Interviewer: The target is the Gene Transfer Agent NlpC/P60 family peptidase ORFG14, from Pseudomonadota.

Target sequence: MTDASPVVDAAAIVRAARGWIGTPYHHQASVRGVGTDCLGLVRGVWRELYGADAERPPPYSRDWAEGGGVETMLEAAARHMRPVTDGERAAGDVVVFRIRPGAVAKHAAILSSPMAMIHAMEGATVCEVPLSRWWLRRMAGVFSFPRGDV

Starting minibinder: LPDWSDEEVAEFVEALSDQVEANPFKKDPAFVASIKELRELSEKGEMKEFLEAFADPKNPFHFQFNWAVND

Structure prediction before any mutation:
Amino acid sequence: MTDASPVVDAAAIVRAARGWIGTPYHHQASVRGVGTDCLGLVRGVWRELYGADAERPPPYSRDWAEGGGVETMLEAAARHMRPVTDGERAAGDVVVFRIRPGAVAKHAAILSSPMAMIHAMEGATVCEVPLSRWWLRRMAGVFSFPRGDV
Amino acid sequence: LPDWSDEEVAEFVEALSDQVEANPFKKDPAFVASIKELRELSEKGEMKEFLEAFADPKNPFHFQFNWAVND
């Protein structure tokens, strides 16, 4: 049981994510309006909702491993967020994608509805697009932001 | 080559089209023309020409395709 005010809910998450629309893609960046990658968008929204400096400093928690089939992104999501089944996905949830079979799941988006998402992709700016069949086939996990009192 | 069915190729082209529609500066005629060409190649099942369209680094979707098939 927690006190409410302010409340992190789906509307707040989506509103925060939409504030990043138009942010240019920059690898490993996380600055609204200036540059972000896919993870940077999620981290930035988290920071806006929870006060990032108080939550978990990324430099010490960066055991970002490459290669070897380690699911670093899915494991980090599971540590900080609540897993949700694909059929129960909702606005405000984070979806992690595995783009190619057998590869590590390395792409993430924030749902604006069960069928739409906000994401950053190289070659574009942050935008809101349908969660179309190409993306649906590639869903590797769905995770909900901590809800309620902050 | 990716192990995509004809259906999945068409789905990829539509996902690229969604990116163009969602981004205000993506009304650039080059993006629109590239989507039209990719749809035509997909509908004809012309996979060699489909792949060749992405080989040119000046193709507006060169990097997204490489991302989708190589990593």

Designer: All structures and outcomes here are computed predictions, untested by experiment.

Interviewer: The first step is F12→E, where the binder's first helix rests against target W134. Which binds more tightly, the variant or our reference, the starting design?

Designer: The reference is predicted to, by far. The variant has no reliable pose, probably because a charged carboxylate is a poor partner for tryptophan's broad ring.

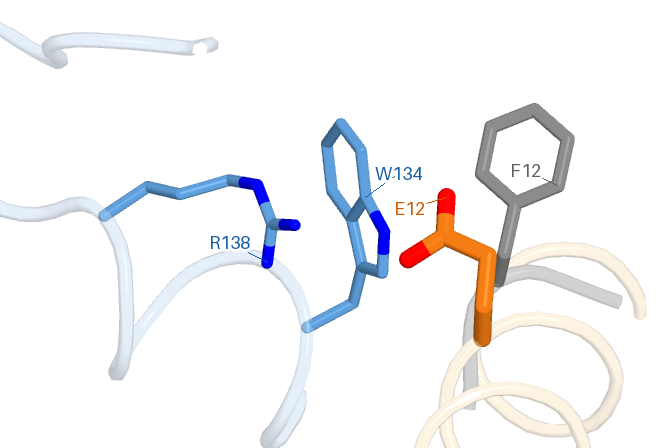
F12→E is overlaid on the earlier pose near target W134 and R138, with the old side chain gray, the new orange and target residues blue. Only one of the repeated predictions is pictured each time, with dashes for its possible hydrogen bonds; the text goes by what most predictions agree on, which may be fewer bonds.

Interviewer: Binder loop residue K26 touches target A124 and hydrogen-bonds to G123's backbone, while V69, in helix 4, grazes target R100. After K26→R and V69→I, is binding more or less avid?

Designer: Apparently neither; predicted binding is unchanged. I69 still grazes R100, R26 has no steady partner, and binder N23 and F25 leave target T125. Those loop contacts may matter little.

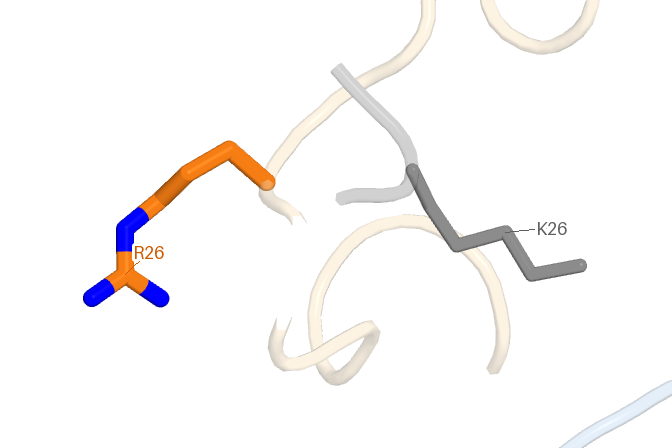
K26→R is shown with the old binder laid onto the new pose.

Interviewer: In helix 1, D18 lies against target V129 and P130, and A22 against C127. Is D18→S with A22→K an upgrade?

Designer: No, a predicted downgrade. S18 keeps only P130, and K22 merely brushes target E128. The fit along this strand seems looser, though either change could be responsible.

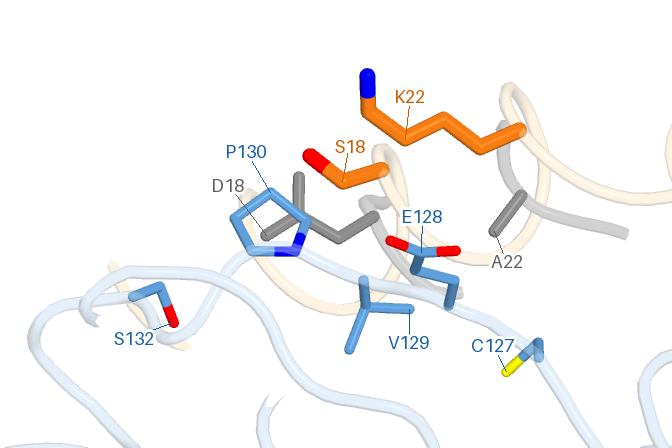
D18→S and A22→K appear beside target C127, E128, V129 and P130.

Interviewer: A15, also in helix 1, touches target W134. Compare A15→R with the reference: which binds more tightly?

Designer: The reference, by a wide predicted margin. No convincing pose emerges. Arginine probably cannot fit where a methyl group sat.

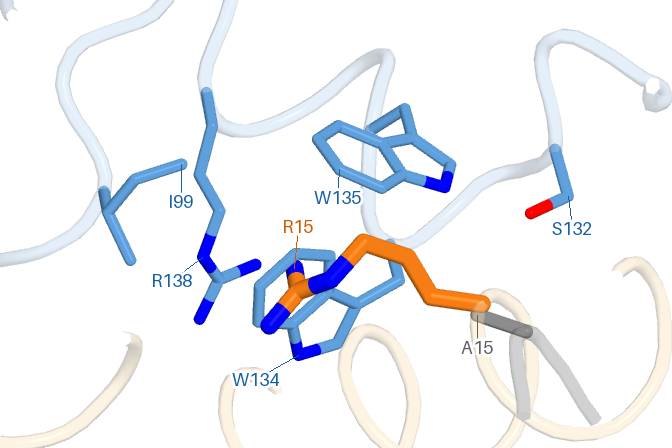
A15→R is overlaid on the earlier pose near target W134, W135 and R138.

Interviewer: And after A15→D, at that same W134 contact, is binding more or less avid?

Designer: Far less avid, the prediction says, again without a dependable pose. Both charges fare badly, suggesting this spot needs something small and nonpolar.

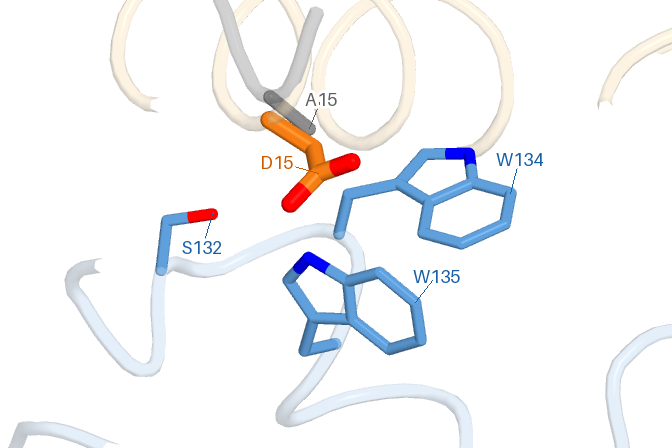
A15→D is overlaid on the earlier pose near target S132, W134 and W135.

Interviewer: The binder's terminal D71 makes a backbone hydrogen bond with target R100. Is D71→N an upgrade?

Designer: Yes, a predicted upgrade, and it becomes the reference. N71 settles against target I99 and K106, hydrogen-bonding to the latter, while binder F25 leaves target T125. A neutral amide may be easier to tuck beside isoleucine than a carboxylate.

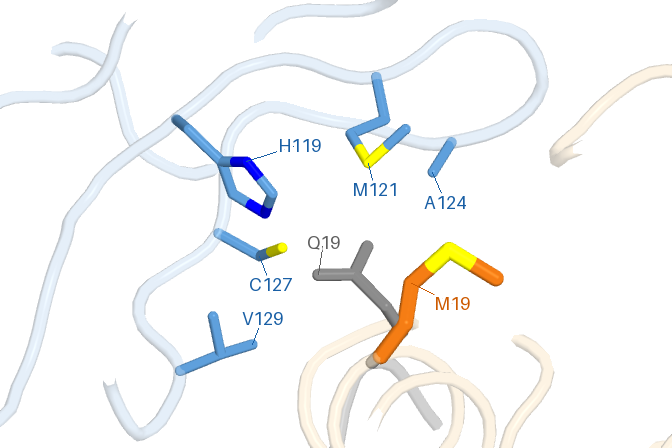
D71→N appears with target I99, R100 and K106.

Interviewer: Before building on that, compare Q19→M plus Q64→K with the starting design.

Designer: That step comes before D71→N, so its reference lacks N71.

Interviewer: Q19, in helix 1, hydrogen-bonds to target H119, and Q64, in helix 4, touches M121. Which binds more tightly?

Designer: Neither; they are predicted to be equivalent. M19 meets target A124 and K64 hydrogen-bonds to G123's backbone, while binder W67 loses target H107. Gains may offset losses.

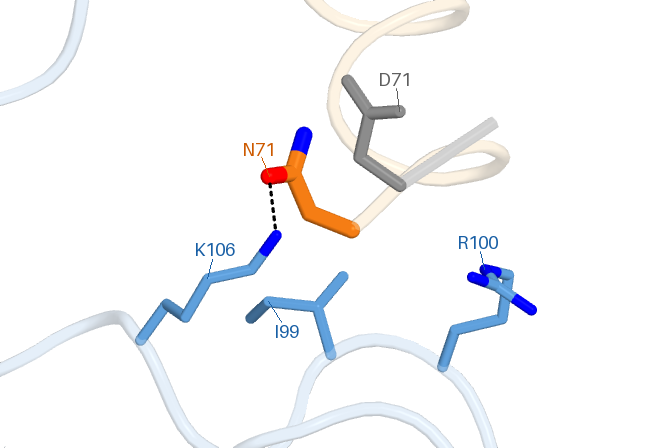
Q19→M appears with target H119, M121 and A124.

Interviewer: With N71 in place, take F12→M, replacing the ring against target W134. Is binding more or less avid?

Designer: Less avid, as modelled. M12 still reaches W134, and binder Q64 gains target M121, so the contacts alone don't explain it. Perhaps a flexible chain matches tryptophan less well than a flat ring does.

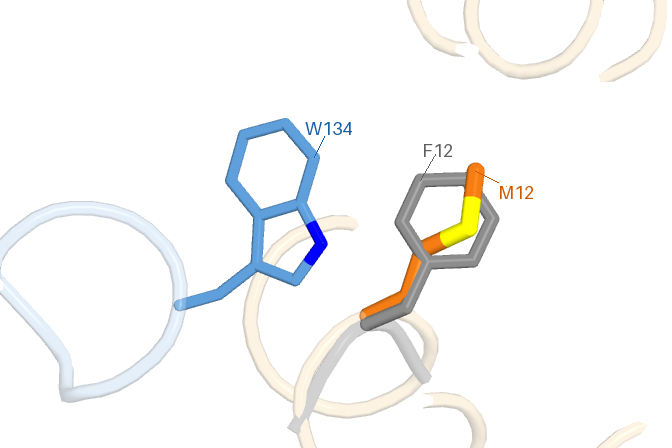
F12→M appears beside target W134.

Interviewer: Is A22→L, enlarging the side chain against target C127, an upgrade?

Designer: No, it's a computed downgrade. L22 meets target V129 instead. Alanine probably lets the helix sit closer to the strand.

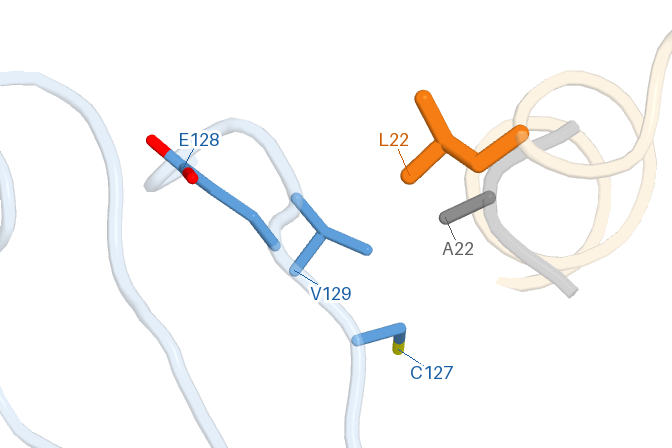
A22→L appears with target C127, E128 and V129.

Interviewer: Now pair A22→L, at that C127 contact, with N70→F, where helix 4 skims target R100. Which binds more tightly, variant or reference?

Designer: The reference is expected to. L22 shifts to target P130, F70 still only skims R100, and binder N71 loses target I99. The added ring apparently offers no rescue.

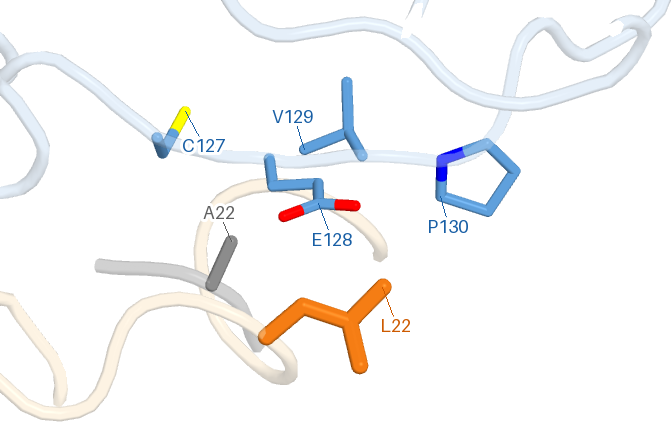
A22→L appears with target C127, E128, V129 and P130.

Interviewer: Binder N71 touches target I99 and hydrogen-bonds to K106. After N71→Y, is binding more or less avid?

Designer: Neither, in the prediction, so N71 stays. Tyrosine lies against target R62 and K106 without the hydrogen bond. Its larger surface may compensate, and like asparagine it is uncharged.

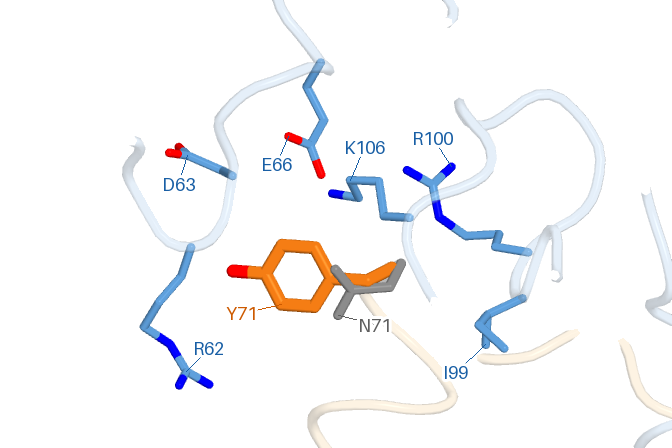
N71→Y appears with target R62, I99 and K106.

Interviewer: E8, in helix 1, forms a salt bridge with target R138. W67, in helix 4, nestles among target I99, H107, M121, W134 and W135. Is E8→Q with W67→Q an upgrade?

Designer: No, predicted binding weakens. Q8 has no stable partner, and Q67 only brushes target I99 and R100. Losing the salt bridge and emptying the pocket could both contribute.

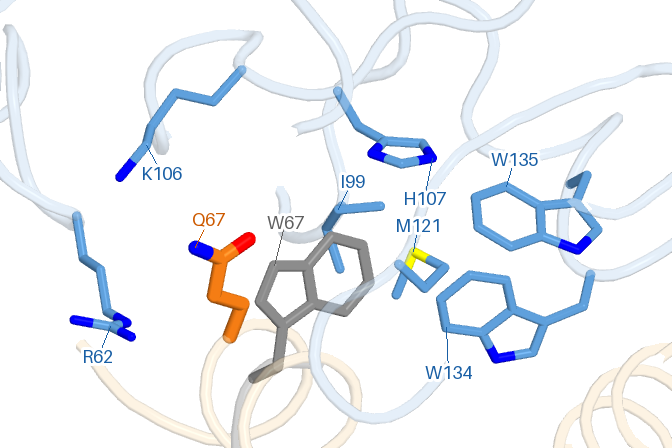
W67→Q appears among target I99, H107, M121, W134 and W135.

Interviewer: E11, in helix 1, touches target R133 and W134 and forms a salt bridge with R137. Binder loop residue N23 now grazes target A124 and T125. Compare E11→D plus N23→T with the reference: which binds more tightly?

Designer: The variant is predicted to, and both changes carry forward. D11 bridges to both arginines and T23 meets target C127, although binder Q19 loses its hydrogen bond to target H119. The shorter acid may place its charge better, or threonine's methyl may suit cysteine; this step cannot separate them.

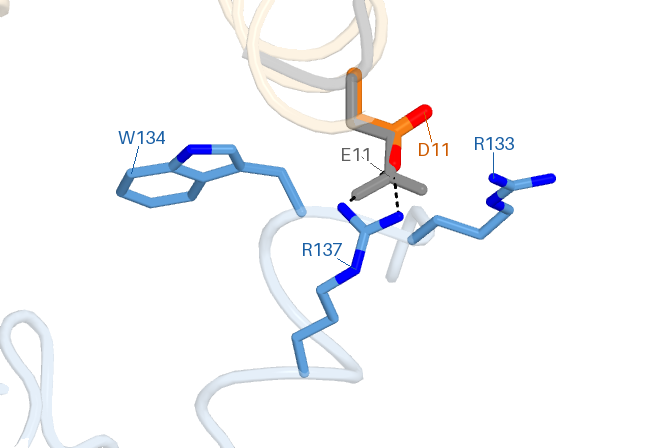
E11→D appears with target R133, W134 and R137.

Interviewer: Binder loop residue F25 rests on target G123 and A124, and binder Q64 on target M121. After F25→L and Q64→H, is binding more or less avid?

Designer: Modelled binding looks unchanged, so the reference stands. L25 only skims the same pair, and H64 grazes target M121 and E122. These positions seem tolerant.

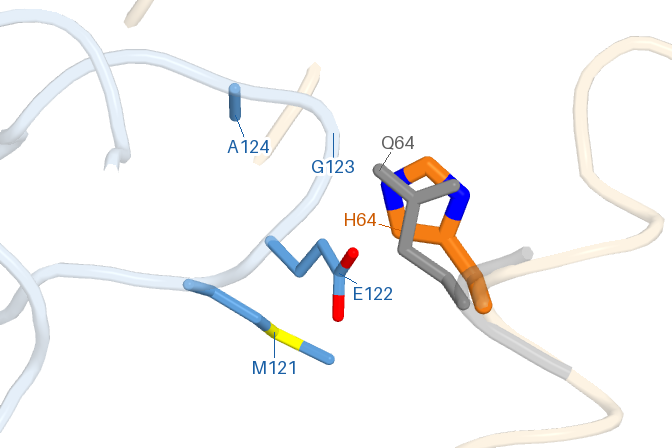
Q64→H appears with target M121, E122, G123 and A124.

Interviewer: Q19 now touches target A124, while F54, in binder helix 3, has no lasting target contact. Is Q19→L with F54→L an upgrade?

Designer: Yes, a predicted upgrade, and the new reference. L19 meets target M121, while L54 stays off the interface. Binder Q64 gains a hydrogen bond to target E122's backbone, and binder W67 also reaches E122. Leucine against methionine is a plausible nonpolar match, but L54 could help indirectly.

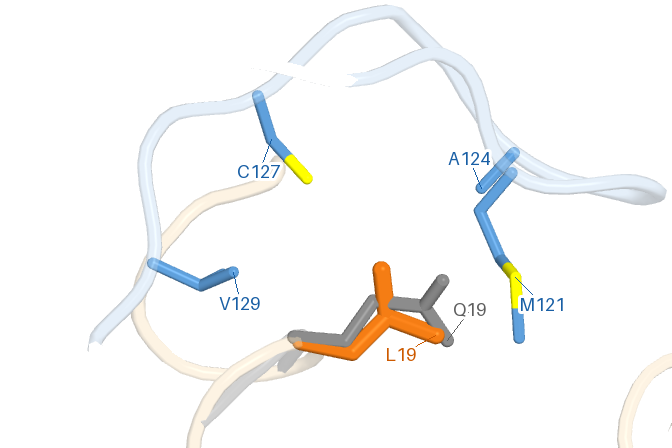
Q19→L appears with target M121, A124, C127 and V129.

Interviewer: A22 sits against target C127, and W67 fills the pocket that includes target M121, W134 and W135. Which binds more tightly, A22→I with W67→D or the reference?

Designer: The reference, by a large predicted margin. I22 moves to target E128 and V129, D67 scarcely reaches I99 and M121, and binder D18, L19 and N71 all lose contacts. Charge in a largely nonpolar pocket and bulk beside the strand may both hurt.

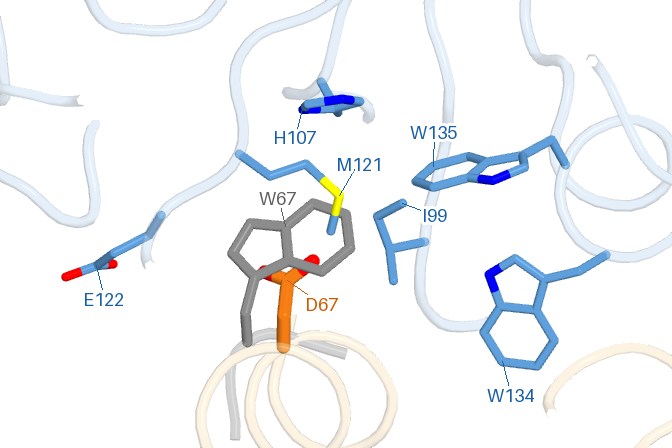
W67→D appears among target I99, H107, M121, E122, W134 and W135.

Interviewer: Which design comes out best overall?

Designer: The one carrying E11→D, Q19→L, N23→T, F54→L and D71→N. It is predicted to bind far better than the start, with a confidently modelled interface.

Its sequence: LPDWSDEEVADFVEALSDLVEATPFKKDPAFVASIKELRELSEKGEMKEFLEALADPKNPFHFQFNWAVNN

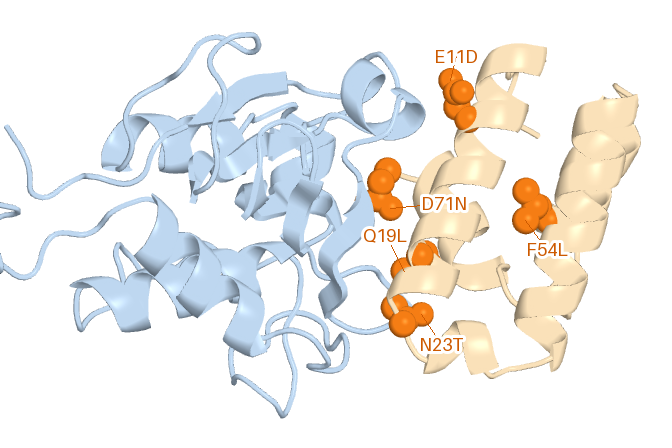
The whole final complex shows the target pale blue, the binder pale orange and side chains differing from the start as orange spheres.

Interviewer: What does this target want from a binder?

Designer: The predictions favor a close nonpolar fit around target W134, with an aromatic ring at binder position 12 and a small alanine at 15. Acids at binder positions 7, 8 and 11 pair with target R133, R137 and R138 nearby. Alanine suits position 22, facing target C127, and an uncharged side chain suits 71.

On evidence from paired changes only, they also favor binder W67 in its pocket, L19 against target M121, T23 against target C127, and aspartate at 11. Binder positions 25, 26, 64 and 69 look more forgiving. The things to avoid are charge at 12 or 15, bulk at 22, and probably a smaller polar residue at 67.